Q: The target is a YcnI-like domain-containing protein from Rhodoplanes: MQTTAWPAWAALVAASLITSAPAAAHVTLERSEASAGAGYKAVLRVPHGCDRSATLKVRVTIPEGLIAVKPMPKPGWTLAVAKGPYQKAYDFMHGLTVKEGVREIVWTGRLADEHYDEFVFSGFVASAVAPGTTLAVPVVQECETGTAAWTEVAAPGQDPHALKKPAPLLRIVAPPEHHRHH

The starting design is a 65-residue minibinder: SELVVALFFRIVALIVPGFEPPDDGDYSADDLTPAERAQLKALMRQAYGMSDAEFERALRRFSRR

The predicted pose of the binder on its target:
């Protein structure tokens, strides 16, 4: 009386458990893809604090290749930026070259662990960023107690689904074909 | 890992004028496991475009306390 029909749901449940770092618990970008040479609105989704304590600061590192960045003010929060040089000069709008800009954003305030909020900035993906590039957008929550650092990036050969606190990722793609014709 | 995060911020402070790491700890690159070192290298490449040679030079600043 042995069943030869191993239930497919048992395999699916096991696979789900193996890969079960839920995205809903992570700090993530609402849109994880952007076109080279186009504007991008970053919406960082913060679904909880640090081990149930409230978030007091959200620190965001602006990756190389994301230029002309402007953070959105958030009511009740203090906003600070660190500006600095880029590693490369980038073309921005016909004939302008930019060599520096916002490299870090810090929102300081209070977000209770049981609340959801979003932290937003605008930017431009430099046209020199090759399609197929993945940019990391490191985020650190500094809480009433502890920190949560979303700064992990898989090394070559490492399973990215095993990361406990992966950095938000932005995959760069080519612009739509009609956009690339002149 | 706390060490990867702490060294990430120390390296960022070398690159970005006026950046303040969130804590004052004293951290050594000599304490990184091989896996942690590879993760930090990948992070610096994907966040700052740092070459392998640049990364190794930056890490040497935090060896030999």
């Amino acid at each position: 009386m042995q069943t030869t029909a191993w239930p497919a749901w048992a395999a699916l449940v096991a696979a789900s458990l193996i890969t079960s770092a839920p995205a809903a618990a992570h700090v993530t970008l609402e849109r994880s893809e952007a076109s080279a040479g186009a504007g991008y609105k970053a919406v960082l989704r913060v679904p909880h604090g640090c081990d149930r304590s409230a978030t007091l600061k959200v620190r965001v590192t602006i990756p190389e290749g994301l230029i002309a960045v402007k953070p959105m003010p958030k009511p009740g929060w203090t906003l600070a930026v660190a500006k600095g040089p880029y590693q490369k000069a980038y073309d921005f709008m016909h004939g302008l070259t930019v060599k520096e800009g916002v490299r870090e954003i810090v929102w300081t305030g209070r977000l209770a662990d049981e609340h959801y909020d979003e932290f937003v900035f605008s930017g431009f993906v430099a046209s020199a960023v090759a399609p197929g590039t993945t940019l990391a957008v490191p985020v650190v929550q500094e809480c009433e107690t502890g920190t949560a650092a979303w700064t992990e990036v898989a090394a070559p050969g490492q399973d990215p689904h095993a990361l406990k606190k992966p950095a938000p990722l932005l995959r760069i793609v080519a612009p739509p074909e009609h956009h690339r014709h002149h | 890992s706390e060490l990867v995060v702490a060294l990430f911020f120390r390296i960022v402070a070398l690159i970005v004028p006026g950046f303040e790491p969130p804590d004052d700890g004293d951290y050594s690159a000599d304490d990184l496991t091989p896996a942690e070192r590879a993760q930090l290298k990948a992070l610096m490449r994907q966040a700052y475009g740092m070459s392998d040679a640049e990364f190794e030079r930056a890490l040497r600043r935090f060896s030999r306390r």

Where do they meet?

A: Mostly on the target's strands and adjoining loops. The binder's first helix faces T61, P138, V140 and A149, the following loop reaches P85, R103 and E104, and its second helix lies along A136, T151 and V153. Every structure here, and every gain, loss or tie, is a computed estimate rather than a measurement.

Q: What's the predicted effect on binding of the binder mutations P17E and Q46S?

A: Negative. Loop residue 17 loses its contact with target P85, while S46 keeps glutamine's contacts in helix 2. Binder F19 and Q39 also slip off target E104 and Q158.

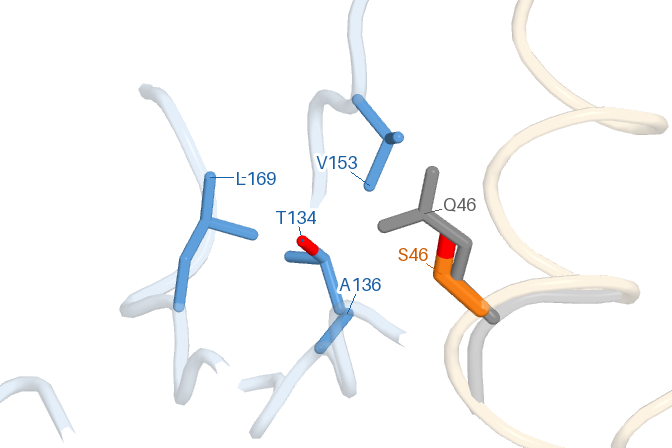
Q46S near target T134, A136 and V153, with the old side chain gray, the new one orange and target residues blue. Dashes in these pictures mark polar contacts in a single prediction; the discussion ignores those that don't recur across predictions.

Q: Do F8I and F9I disrupt association?

A: Yes, severely, as modelled. In helix 1, F8 covers target T61 and P138, and F9 covers V140. The candidate cannot be placed reliably; perhaps isoleucines lack the rings' reach.

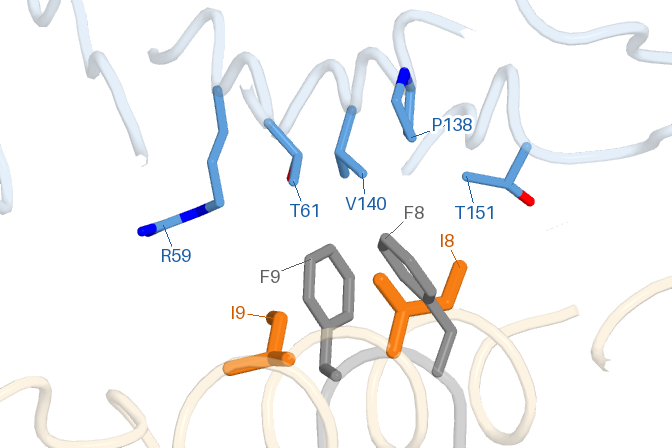
F8I and F9I beside target T61, P138 and V140.

Q: Do A42V and A47L reduce affinity?

A: Yes, they are predicted to. These helix 2 alanines meet target V153 and P138 respectively, and A47 hydrogen-bonds to target E64, backbone to backbone. The new pose is uncertain, so crowding is only a guess.

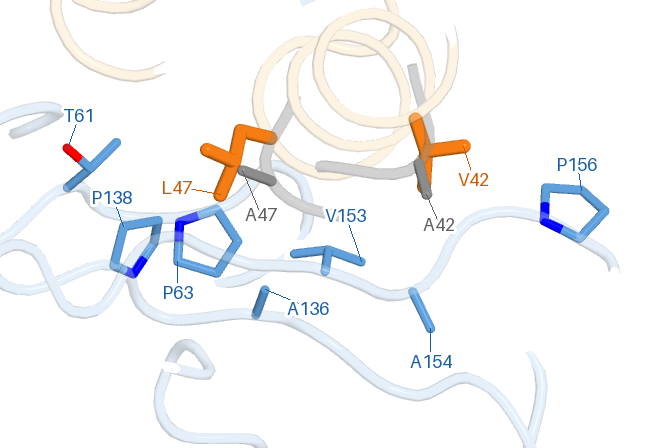
A47L and A42V near target P138 and V153.

Q: Report the expected outcome of A47F with Y48H.

A: Likely much impaired relative to the incumbent, with no dependable pose. Phenylalanine may overfill the space by target P138, and histidine may cover target T61 and R103 less well than tyrosine.

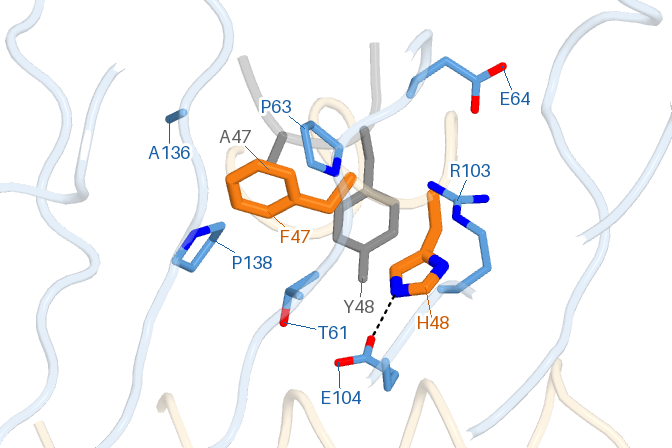
A47F and Y48H among target T61, R103 and P138.

Q: Does the binder bind better with V5L and G49Y?

A: No, far worse in the prediction, and its position becomes unclear. V5 in helix 1 rests on target A149, while loop residue G49 grazes target E64. Either site may lack room.

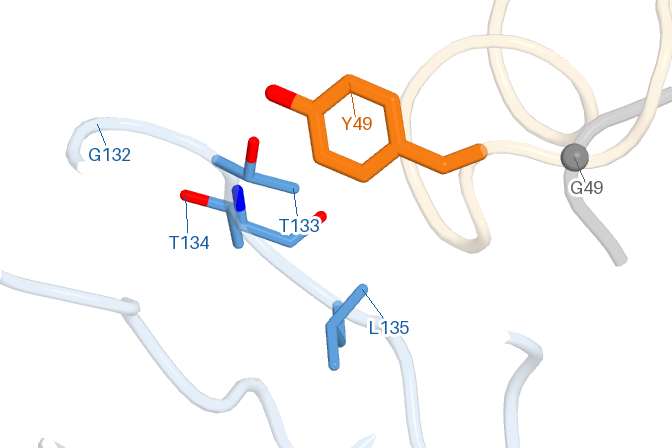
G49Y, overlaid on the earlier design's pose, near target T133, T134 and L135.

Q: What's the verdict on V16Q and Q39L?

A: Unfavorable: much weaker predicted binding, without a trustworthy pose. Loop residue V16, which leans on target R103, turns polar, and leucine cannot make Q39's helix 2 hydrogen bond to target Q158.

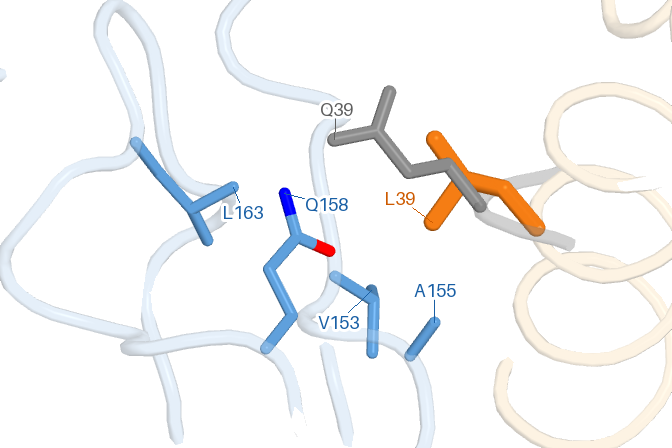
Q39L near target A155 and Q158.

Q: What's the effect of A42V with L43F?

A: Strongly negative, by the estimate. Both original residues touch target V153, and L43 also meets T151. No convincing complex emerges, possibly because the enlarged pair holds helix 2 away.

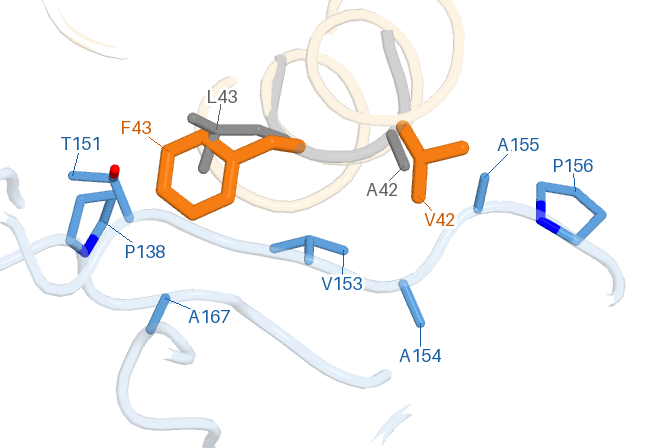
L43F and A42V, overlaid on the earlier design's pose, near target T151 and V153.

Q: Do Q39I and A42L disrupt association?

A: Yes, heavily, in the prediction. Isoleucine gives up the hydrogen-bonding amide facing target Q158, and leucine adds bulk by target V153. An unreliable pose leaves the cause open.

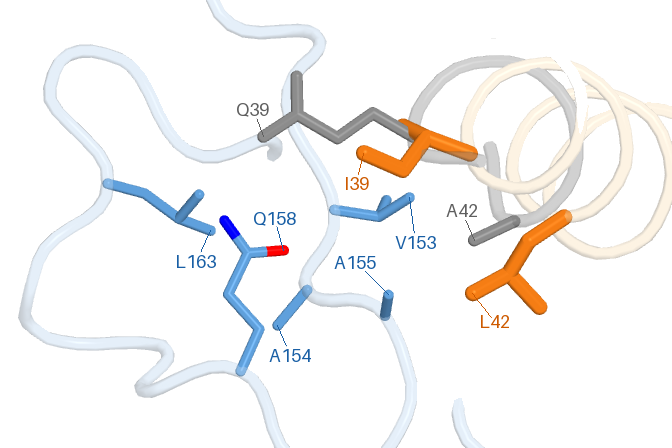
Q39I and A42L near target V153 and Q158.

Q: Do V12I and E54Q reduce affinity?

A: No, they raise predicted affinity greatly, making this candidate the incumbent. Neither position had a lasting target contact. Now I12 in helix 1 reaches target E104, plausibly through its extra carbon, and Q54's amide in helix 3 hydrogen-bonds to target Q87. Binder V16, P22 and G49 gain contacts with target A82, R59 and Q87 respectively, although Q39 leaves Q158. The mutations' separate shares are unknown.

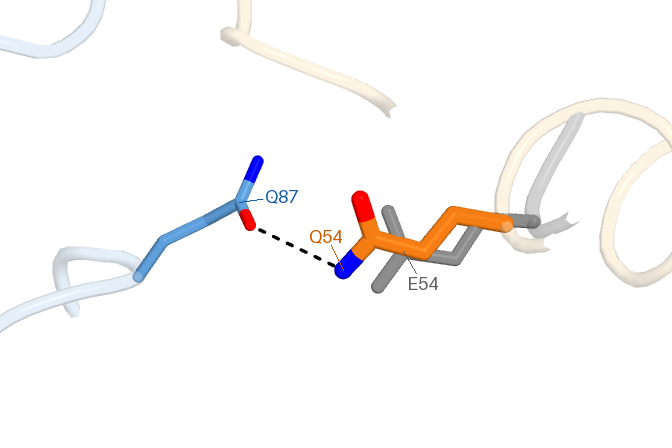
E54Q beside target Q87.

Q: Report the expected outcome of A13G with A47V.

A: Likely improved, so both carry forward. Position 13 in helix 1 stays off the target. V47 keeps alanine's contacts with target E64 and P138 and may fill that space more snugly. Yet binder A42 leaves target V153 and Q46 loses its backbone bond to target A136, so contacts don't explain the gain.

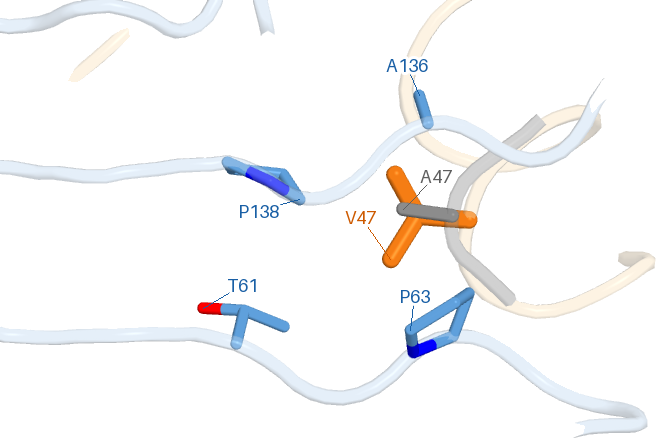
A47V among target P63, A136 and P138.

Q: Does it bind better with I15E and E20V?

A: No, the prediction is worse. Position 15 in helix 1 still just brushes target P85, and loop position 20 keeps its backbone hydrogen bond to target R59. The contacts offer no explanation.

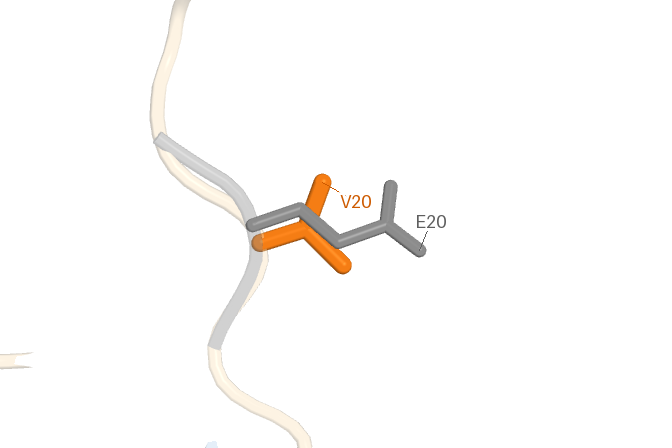
E20V, with no target residue close enough to draw.

Q: What's the verdict on E20D and P22K?

A: Unfavorable: weaker computed binding. D20 loses the backbone bond to target R59, K22 loses proline's contact with it, and binder I12 leaves target E104. Proline's rigidity may help position this loop.

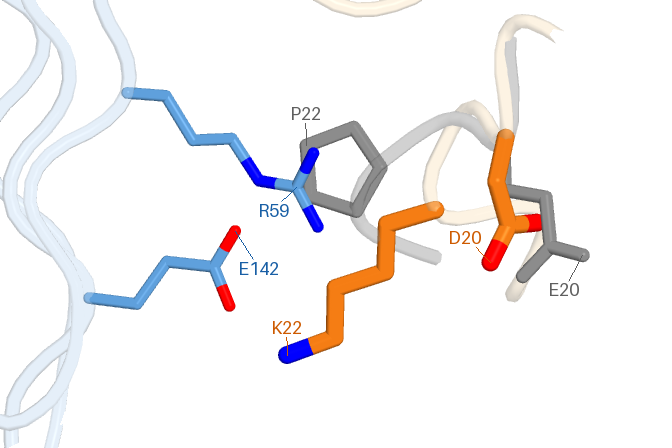
P22K and E20D near target R59 and E142.

Q: In a word or two, what's the effect of L43F with Q54E?

A: Very negative, as computed, with no secure placement. A ring again replaces the leucine against target T151 and V153, while the amide bonded to target Q87 reverts to an acid. Either could be responsible.

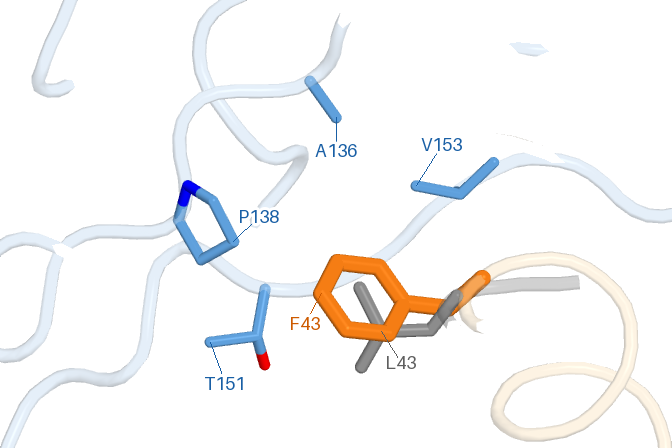
L43F near target P138, T151 and V153.

Q: Do F8I and F9Q disrupt association?

A: Yes, the predicted disruption is large and the pose unresolved. The rings covering target T61, P138, V140 and now R59 are both removed, again suggesting this surface favors broad aromatic side chains.

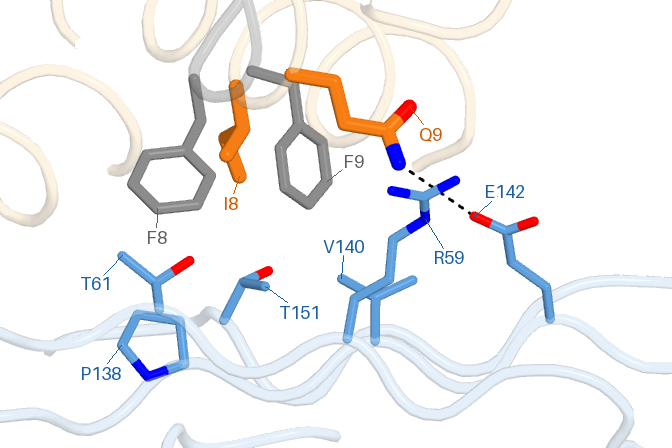
F9Q and F8I facing target R59, T61, P138 and V140.

Q: Do P22A and Q46V reduce affinity?

A: Yes, expected affinity falls. Binder residues 22 and 20 both lose their hold on target R59. V46 touches target L135 and A136, but forfeits V153 and the hydrogen bond Q46 now makes to T134's backbone.

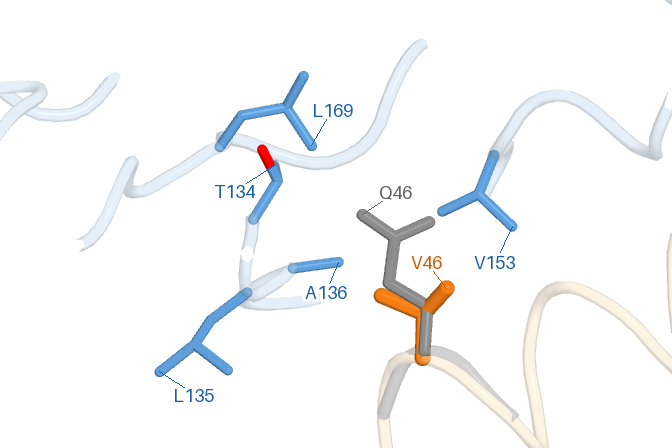
Q46V among target T134, L135, A136 and V153.

Q: Report the expected outcome of F8Y with P22R.

A: Likely impaired, despite added contacts. Y8 keeps phenylalanine's partners and hydrogen-bonds to target T61; R22 stays against target R59 and forms a salt bridge with E142. Shedding water from these polar groups, or loosening the loop, may cost more than the bonds repay.

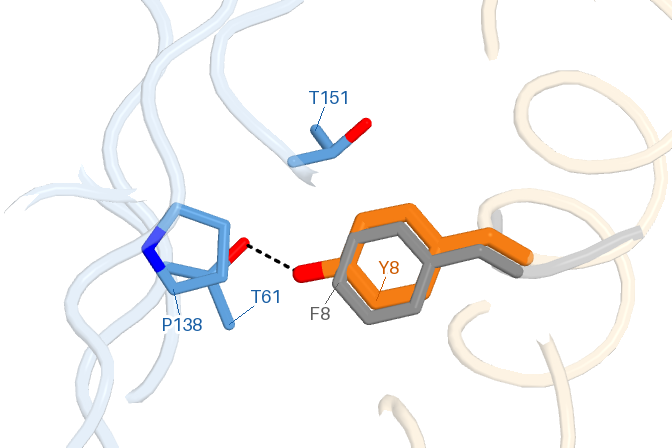
F8Y near target T61, P138 and T151.

Q: Does it bind better with V16Q and A42V?

A: No, worse as modelled. Q16 keeps target R103 but loses A82, and position 42 shifts from target A155 to V153. Binder P17, Q39 and Q46 recover earlier interactions, while I12 leaves target E104, and E20 and P22 leave target R59. That suggests a less favorable seating.

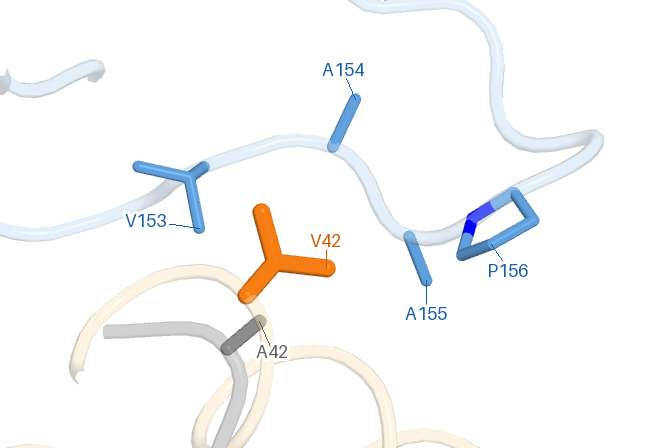
A42V near target V153 and A155.

Q: What's the verdict on V47Y and G49K?

A: Unfavorable: far weaker predicted binding, with no credible pose. Tyrosine probably crowds target P138, and replacing glycine may distort the loop whose backbone bonds to target Q87.

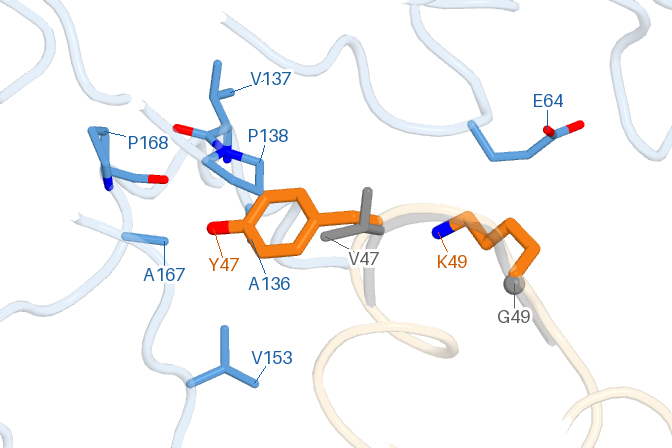
V47Y and G49K, overlaid on the earlier design's pose, near target E64, A136 and P138.

Q: Which design is best overall?

A: The incumbent, carrying V12I, A13G, A47V and E54Q, with a confidently modelled interface and far better predicted binding than the start: SELVVALFFRIIGLIVPGFEPPDDGDYSADDLTPAERAQLKALMRQVYGMSDAQFERALRRFSRR

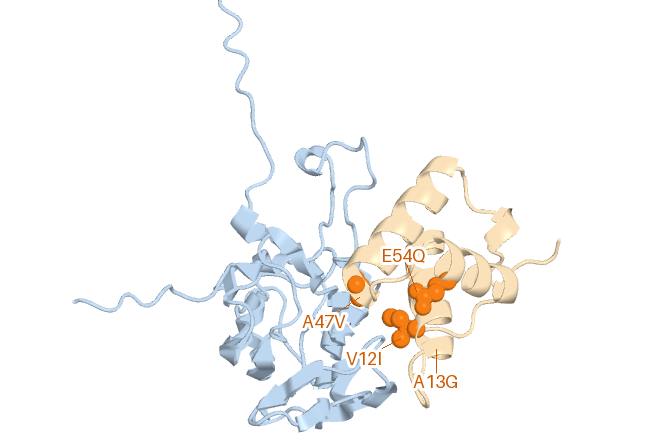
The final complex, with the target pale blue, the binder pale orange and side chains that differ from the start as orange spheres.

Q: What does this target want from a binder?

A: The predictions favor an aromatic center: binder F8, F9 and Y48 over target T61, P138, V140 and R103. Around it they favor modest nonpolar side chains: V5 by target A149, I12 by E104, V16 by A82, A42 by A155, L43 by T151 and V153, and V47 by P138. At the edges, they favor glutamines at binder 46 and 54 for hydrogen bonds to target T134 and Q87, glycine at 49, and a loop whose P22 and residue 20 backbone hold target R59.

They discourage removing the central rings, enlarging 42, putting rings at 43 or 47, and replacing P22, even for a salt bridge. Because mutations always come in pairs here, each single-position preference remains an inference.